The target is an NYN domain-containing protein from Cyanophyceae.

Target sequence: MTSSTSKQVPGPSQFTVAVFADGQNVNLFKHTSAIATMISRFSDKFCLYAYHHWRKISVKKEIKLQRYNWRCIDVPITSKNGLDQRLMQDFYHLCQFWQPDVLVLVTNDGDFAPIVKEQLTMGRQVKILGYKGKISKKLTQLLPNDIYFIEDLYQDEELPKAA

Starting minibinder sequence: MRKEISELFKKLFKKMKKRFDKIYDKLEKYDEDDFSDELLDDLYEFLDLYQSFLEAYRLGIYMPDEKVEKMFEEFEKVLEKILKQLQ

Predicted complex (target, then binder):
């Protein structure tokens, strides 16, 4: 892993984290800052990608997400599978030049189970952030110790607990 | 082995973020339904430029200082267009 050392704040994890969020599946407008804050407590080397039909929603909402370090990826209105496919394509593209130590998927959708299984086999850490009771069993069975709940982000300033 | 992002890039990105935050604060005062098509187009261009810098910064993607300066100039030109429309 290539890194610039932080000269002013030793202590955050040196792990690189890539976060990919399905904005159709999770309400990113409501949870924008909470997710970014959680990630920043684990690492100072992270990127955040939010997938939605942004150009049909609101420029002010898109700007708000970007203030909290989200890159908003506009996906034309098609089937839900179109968003999932674009997200996975972008992740594979990222891996060609930046190898994240941790992949975080913000979704409940079990359609991501194949990429989760693949990435675990390759030795990458994978974590899911979704709603309690909504996260597909396909994902929870693959990741018994790396499932996190959006509801837990609002439990004061403490770090989110793994499920 | 990749080169790391330059000190110039870090400095200019911090300036971009400050200006981005000022635009965000200014836009809070406006009703989005009142934005002209021209303003919306410029805002989306501004967002795309900011996202490109943000991604490069977060991923540690090397850019020569000359390219960084050109991208910052482009960012400032779009920002100026937006500010003139928000008077």
């Amino acid at each position: 892993m290539t890194s610039s050392t932080s000269k002013q704040v030793p202590g955050p994890s040196q792990f690189t984290v890539a976060v990919f969020a399905d904005g159709q599946n999770v309400n990113l407008f409501k949870h924008t800052s909470a997710i970014a804050t959680m990630i920043s407590r684990f690492s100072d080397k992270f990127c955040l990608y939010a997938y939605h039909h942004w150009r049909k929603i609101s420029v002010k909402k898109e700007i708000k997400l970007q203030r909290y370090n989200w890159r908003c990826i506009d996906v034309p209105i098609t089937s839900k599978n179109g968003l999932d496919q674009r997200l996975m394509q972008d992740f594979y593209h990222l891996c060609q030049f930046w190898q994240p130590d941790v992949l975080v998927l913000v979704t409940n959708d079990g359609d991501f189970a194949p990429i989760v299984k693949e990435q675990l086999t390759m030795g990458r850490q994978v974590k899911i952030l979704g709603y309690k009771g909504k996260i597909s069993k396909k994902l929870t069975q693959l990741l018994p110790n790396d499932i996190y709940f959006i509801e837990d982000l609002y439990q004061d300033e403490e770090l989110p607990k793994a499920a | 082995m990749r080169k790391e992002i330059s000190e110039l890039f870090k400095k200019l990105f911090k300036k971009m973020k400050k200006r981005f935050d000022k635009i965000y604060d200014k836009l809070e005062k406006y009703d989005e339904d009142d934005f002209s098509d021209e303003l919306l187009d410029d805002l989306y261009e501004f967002l795309d430029l900011y996202q490109s810098f943000l991604e490069a910064y977060r991923l540690g993607i090397y850019m020569p200082d000359e390219k960084v300066e050109k991208m910052f100039e482009e960012f400032e030109k779009v920002l100026e267009k937006i500010l003139k429309q928000l008077q």

All structures and binding effects described here are computed, not measured.

What do the binder substitutions L40K, L54Y and L59F do? L40 touches the target's V59, L54 its N69, and L59 its C47, L94 and W98.

Result: Predicted binding is essentially unchanged, so the parent sequence stays. K40 loses the target, Y54 still meets N69, and F59 adds the target's F97 but drops a backbone hydrogen bond to W98. Gains and losses may cancel.

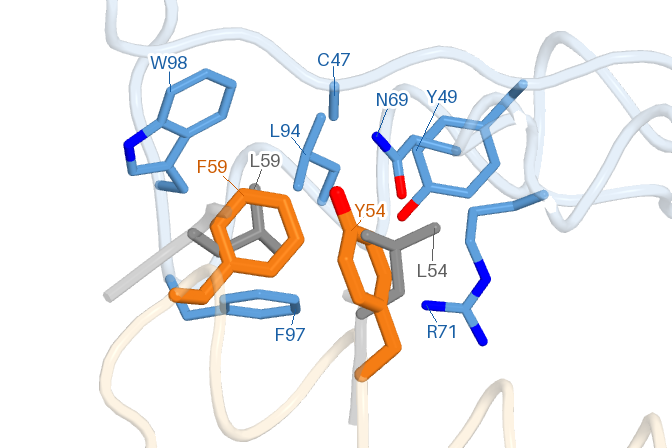
L59F and L54Y near target C47, N69, L94, F97 and W98, with old side chains gray, new ones orange and target residues blue. Dashes in these pictures mark polar contacts in a single prediction; the discussion ignores those that don't recur across predictions.

How does E4F with E55V fare? Binder E4 has no lasting contact, while E55 hydrogen-bonds to the target's Y49 and forms a salt bridge with its R71.

Result: The pair is predicted to weaken binding. F4 stays off the target, and V55 merely rests against R71. Valine probably offers too little surface to repay the lost polar bonds.

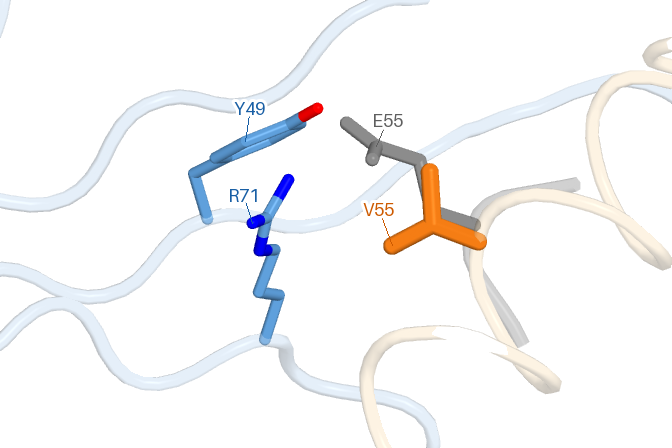
E55V beside target Y49 and R71.

What about L43H, D48Q and Q51V? Binder L43 touches the target's V59, D48 pairs with its R55, and Q51 hydrogen-bonds to its R71 and C72 backbone.

Result: This mutant is computed to be unfavorable. The binder shifts and H43 bonds to the target's E62, but Q48 forms no salt bridge and V51 only leans on R71. Those polar losses plausibly outweigh the gain.

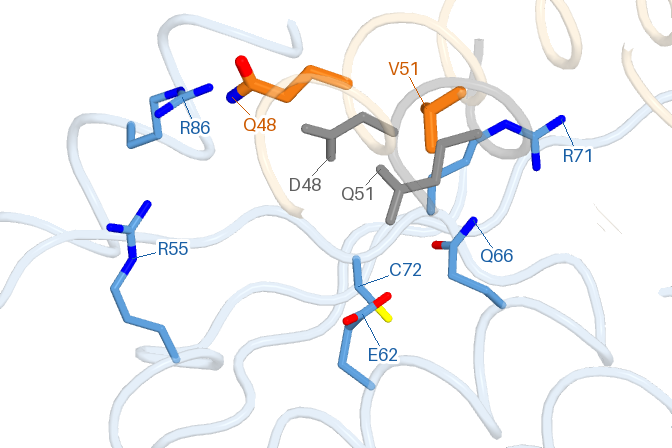
Q51V and D48Q with target R55, Q66, R71 and C72.

What follows from L40H, Y50L and L54I? Binder L40 lies against the target's V59, Y50 grazes its Q66, and L54 meets its N69.

Result: Predicted binding is weaker. L50 settles against Q66, but H40 hardly reaches V59, I54 leaves N69, and binder I61 loses the target's F97. Looser packing along the helix may be responsible.

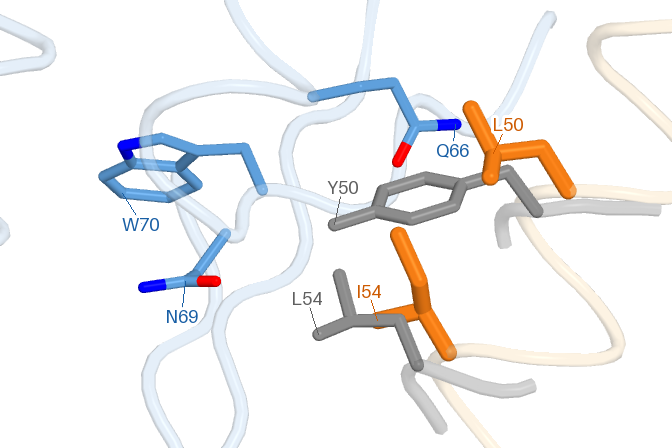
L54I and Y50L near target Q66, N69 and W70.

What happens with E32Q and E55I? Binder E32 hydrogen-bonds to the target's S58 and V59 backbone, and E55 to its Y49, besides pairing with R71.

Result: Expected affinity hardly moves, and neither substitution is kept. Q32 preserves its bonds and adds one to the target's K60 backbone, suggesting that charge is dispensable there. I55 only brushes C47, Y49 and R71, a loss perhaps offset by new polar contacts with the target's R55.

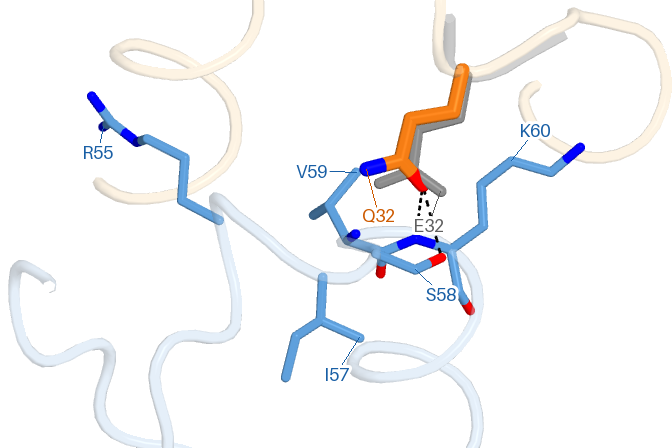
E32Q beside target S58, V59 and K60, with the old binder laid onto the new pose.

How do E55W and L59E affect the complex? Binder E55 bonds to the target's Y49 and R71, while L59 sits against its C47, L94 and W98.

Result: They are predicted to destabilize it. W55 touches only R71, and E59 scarcely reaches W98. A carboxylate likely suits this hydrophobic patch poorly, though the lost bonds at position 55 may also count.

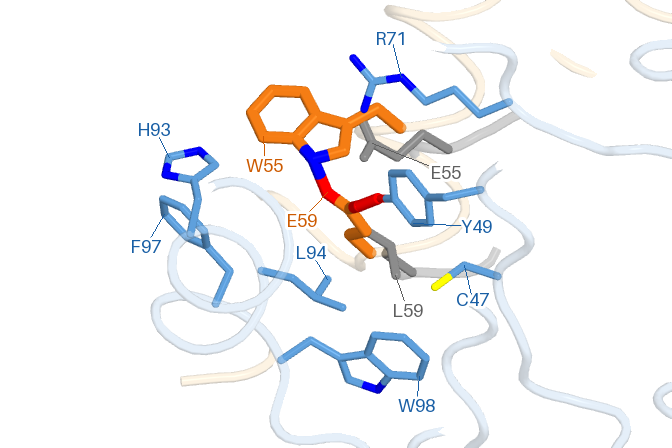
L59E and E55W with target C47, Y49, R71, L94 and W98.

What if the binder carries E4Y, D25Q and E32F? E4 is off the interface, D25 pairs with the target's R67, and E32 grips its S58 to K60 stretch.

Result: The mutant is expected to reduce affinity. Y4 and Q25 make no lasting contact, and F32 just skims K60. The likely cost is losing both the salt bridge and hydrogen bonds that phenylalanine's ring cannot supply.

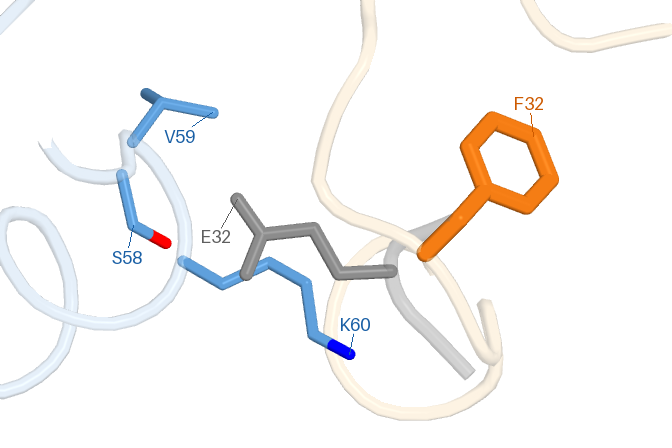
E32F near target S58, V59 and K60.

What is the effect of E4D, K17M and E28T? Binder E4 makes no contact, K17 grazes the target's R67, and E28 its K60.

Result: Predicted binding weakens. D4 and M17 are off the target, and T28 still grazes K60. These small local changes do not explain the outcome, although contacts with the target's N69 and W98 slip elsewhere.

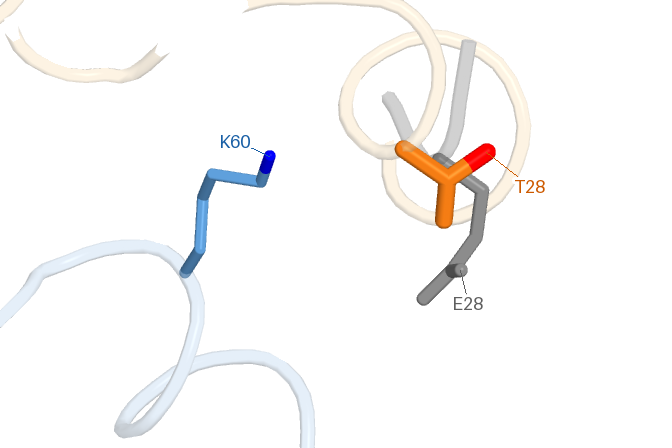
E28T beside target K60.

How do Y24L, L47F and L59V perform together? Binder Y24 touches the target's I63, K64 and R67, L47 its E62, I63 and Q66, and L59 its C47, L94 and W98.

Result: They are predicted to strengthen binding, and this mutant becomes the parent sequence. The binder shifts: L24 meets I63 and gains a backbone hydrogen bond with R67, F47 lies against E62 and Q66, and V59 keeps W98. Binder L27 now reaches I63, and D41 pairs with the target's R55. The resized hydrophobic side chains may seat the helices better, but none can be credited alone.

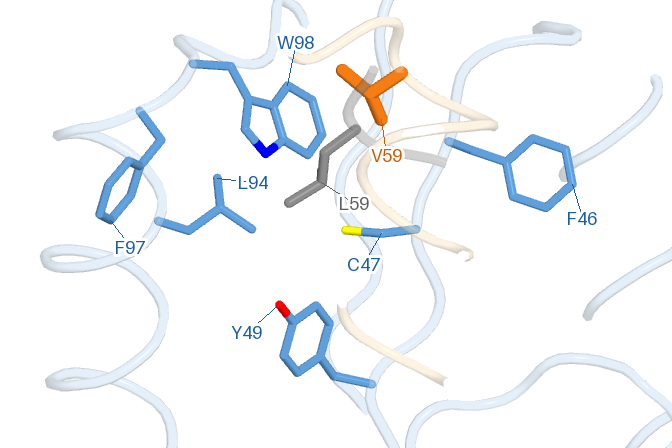
L59V with target F46, C47, L94 and W98.

What do E45T, Q51N and L54Y change? Binder E45 is off the interface, Q51 now hydrogen-bonds to the target's Q66 and W70 backbone, and L54 touches its N69.

Result: The substitutions are computed to be about neutral and are dropped. T45 makes no contact, N51 retains only R71, and Y54 again meets N69. A new bond from binder R58 to the target's D44 backbone may compensate.

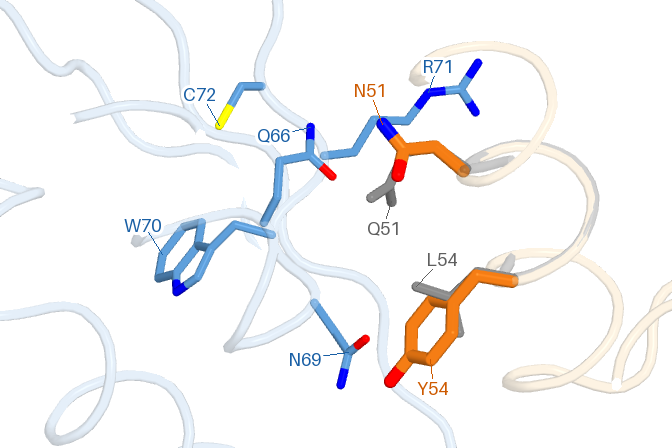
Q51N and L54Y near target Q66, N69, W70 and R71.

And Q51N combined with E28M? Binder Q51 bonds to the target's Q66 and W70, while E28 touches its I63 and makes a backbone hydrogen bond with K60.

Result: Predicted binding stays level, leaving the parent sequence in place. M28 adds nonpolar contact with K60, while N51 bonds to Q66 but not W70, possibly an even trade.

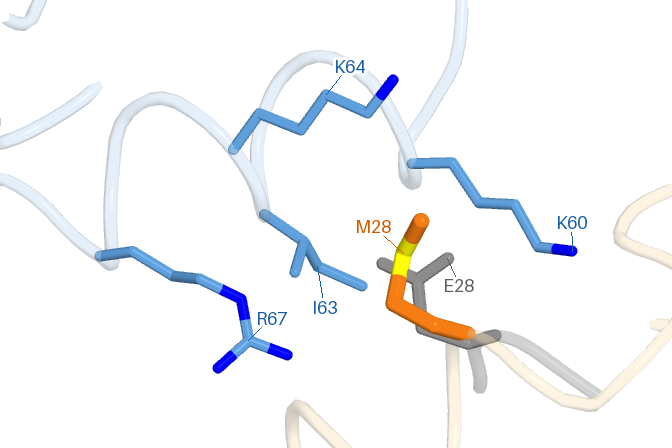
E28M with target K60 and I63.

What does E28M do alongside L43I and I61L? Binder E28 meets the target's K60 and I63, L43 now has no lasting contact, and I61 touches the target's W98.

Result: The combination is expected to enhance affinity, and all three are carried forward. M28 lies along K60 and I63, I43 brushes the target's V59, L61 keeps W98, and binder F47 gains I63. Better hydrophobic cover around I63 may help, although no substitution is isolated.

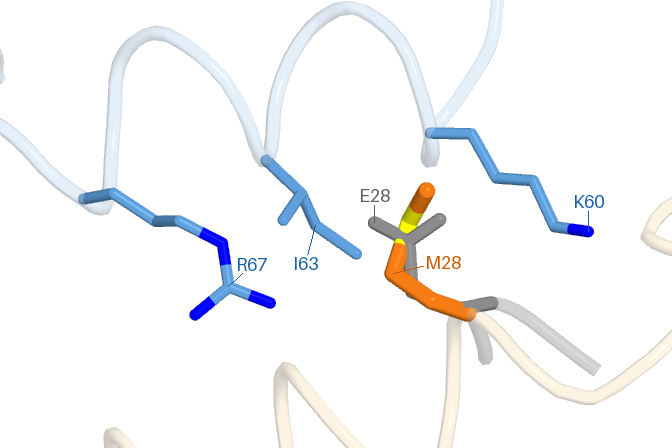
E28M beside target K60, I63 and R67.

How does the binder respond to E4N, L27E and S52Y? E4 is off the interface, L27 touches the target's I63, and S52 hydrogen-bonds to its R71.

Result: The mutant is predicted to weaken binding. N4 and Y52 make no lasting contact, and E27 places a charge against nonpolar I63. That mismatch and the lost hold on R71 are plausible causes.

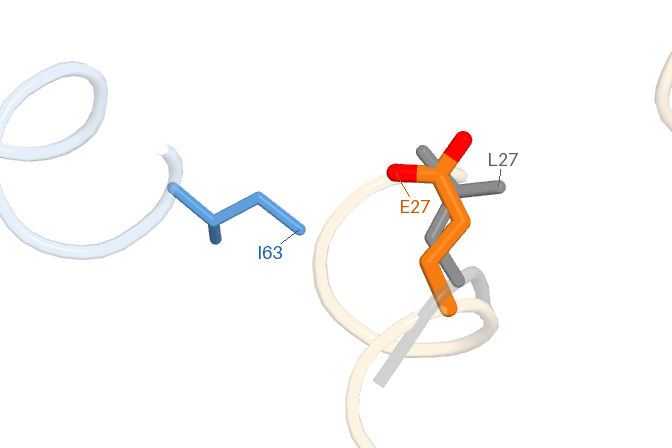
L27E against target I63.

What comes of S52I and E55I? Binder S52 hydrogen-bonds to the target's R71, while E55 pairs with R71, bonds to Y49 and touches C47.

Result: This pair is predicted to stabilize the complex and joins the parent sequence. I52 rests against R71, and I55 covers C47, Y49 and R71. Arginine's long side chain can accept nonpolar partners, and binder D48 still supplies a countercharge. E55I was part of a neutral mutant earlier, so its value may depend on I52 or the shifted pose.

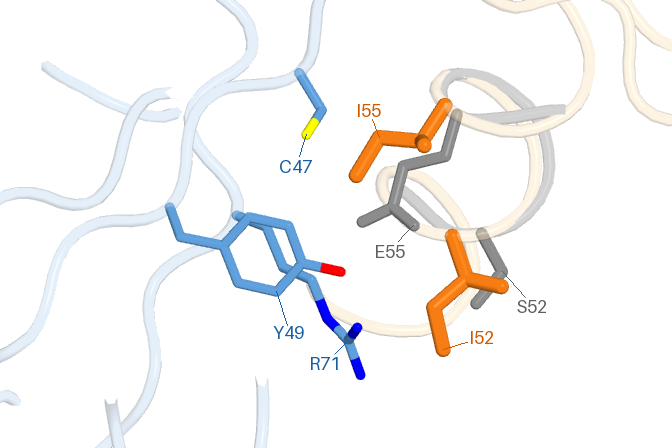
E55I and S52I with target C47, Y49 and R71.

What happens with L24A, R58D and V59Y? Binder L24 touches the target's I63, Q66 and R67, R58 its F46, and V59 its F46 and W98.

Result: Predicted binding is much weaker. The binder shifts, A24 keeps only I63, and Y59 moves to the target's D90, H93, L94 and F97. D58 bonds to the target's Y49 and pairs with R71, which binder D48 loses. The new contacts apparently cannot replace the former fit.

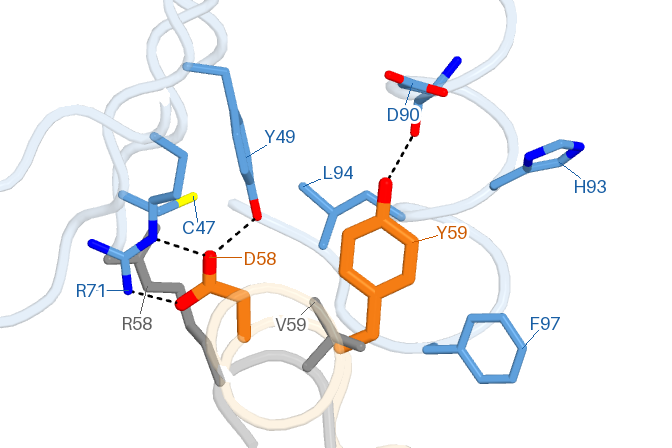
V59Y and R58D near target Y49, R71, D90, H93, L94 and F97, with the old binder laid onto the new pose.

How do Y30H, Q51S and Q85E fare? Binder Y30 makes a backbone hydrogen bond with the target's K60, Q51 bonds to its Q66 and touches N69, W70 and R71, and Q85 has no contact.

Result: They are computed to be unfavorable. H30 keeps the backbone bond and E85 stays off the target, but S51 retains only R71. Serine may be too short to fill this spot as glutamine or asparagine can.

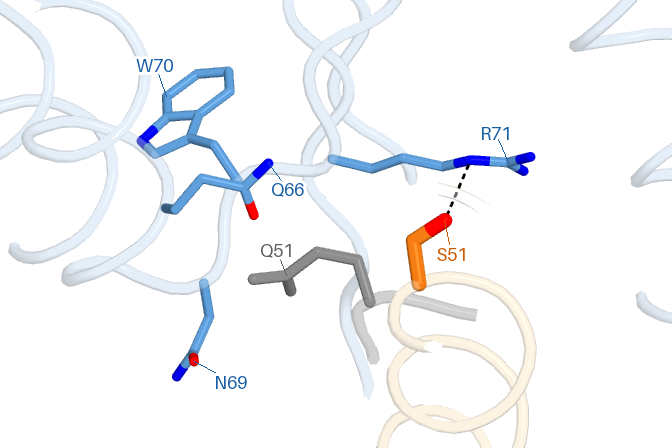
Q51S with target Q66, N69, W70 and R71.

The best design carries Y24L, E28M, L43I, L47F, S52I, E55I, L59V and I61L. Its modelled interface is confident, and its predicted binding is far stronger than that of the starting design.

Final sequence: MRKEISELFKKLFKKMKKRFDKILDKLMKYDEDDFSDELLDDIYEFFDLYQIFLIAYRVGLYMPDEKVEKMFEEFEKVLEKILKQLQ

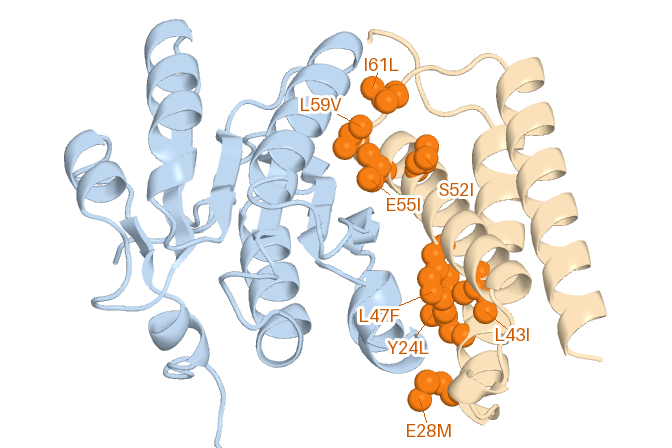
The final complex, with the target pale blue, the binder pale orange and side chains that differ from the start as orange spheres.

The predictions favor hydrophobic side chains at binder positions 24, 27, 28 and 47 around the target's I63, isoleucines at 52 and 55 together against its R71, and compact nonpolar residues at 59 and 61 beside its W98. Polar contacts frame these patches: binder D25, D41 and D48 pair with the target's R67, R55 and R71, a glutamate or glutamine at 32 holds its S58 to K60 stretch, and an amide at 51 sits by its Q66.

The predictions disfavor mutants with acids at binder positions 27 or 59, valine or serine at 51, phenylalanine at 32, or tyrosine at 52, and most strongly the combination of L24A, R58D and V59Y. Every substitution was tested with others, so these preferences remain inferences.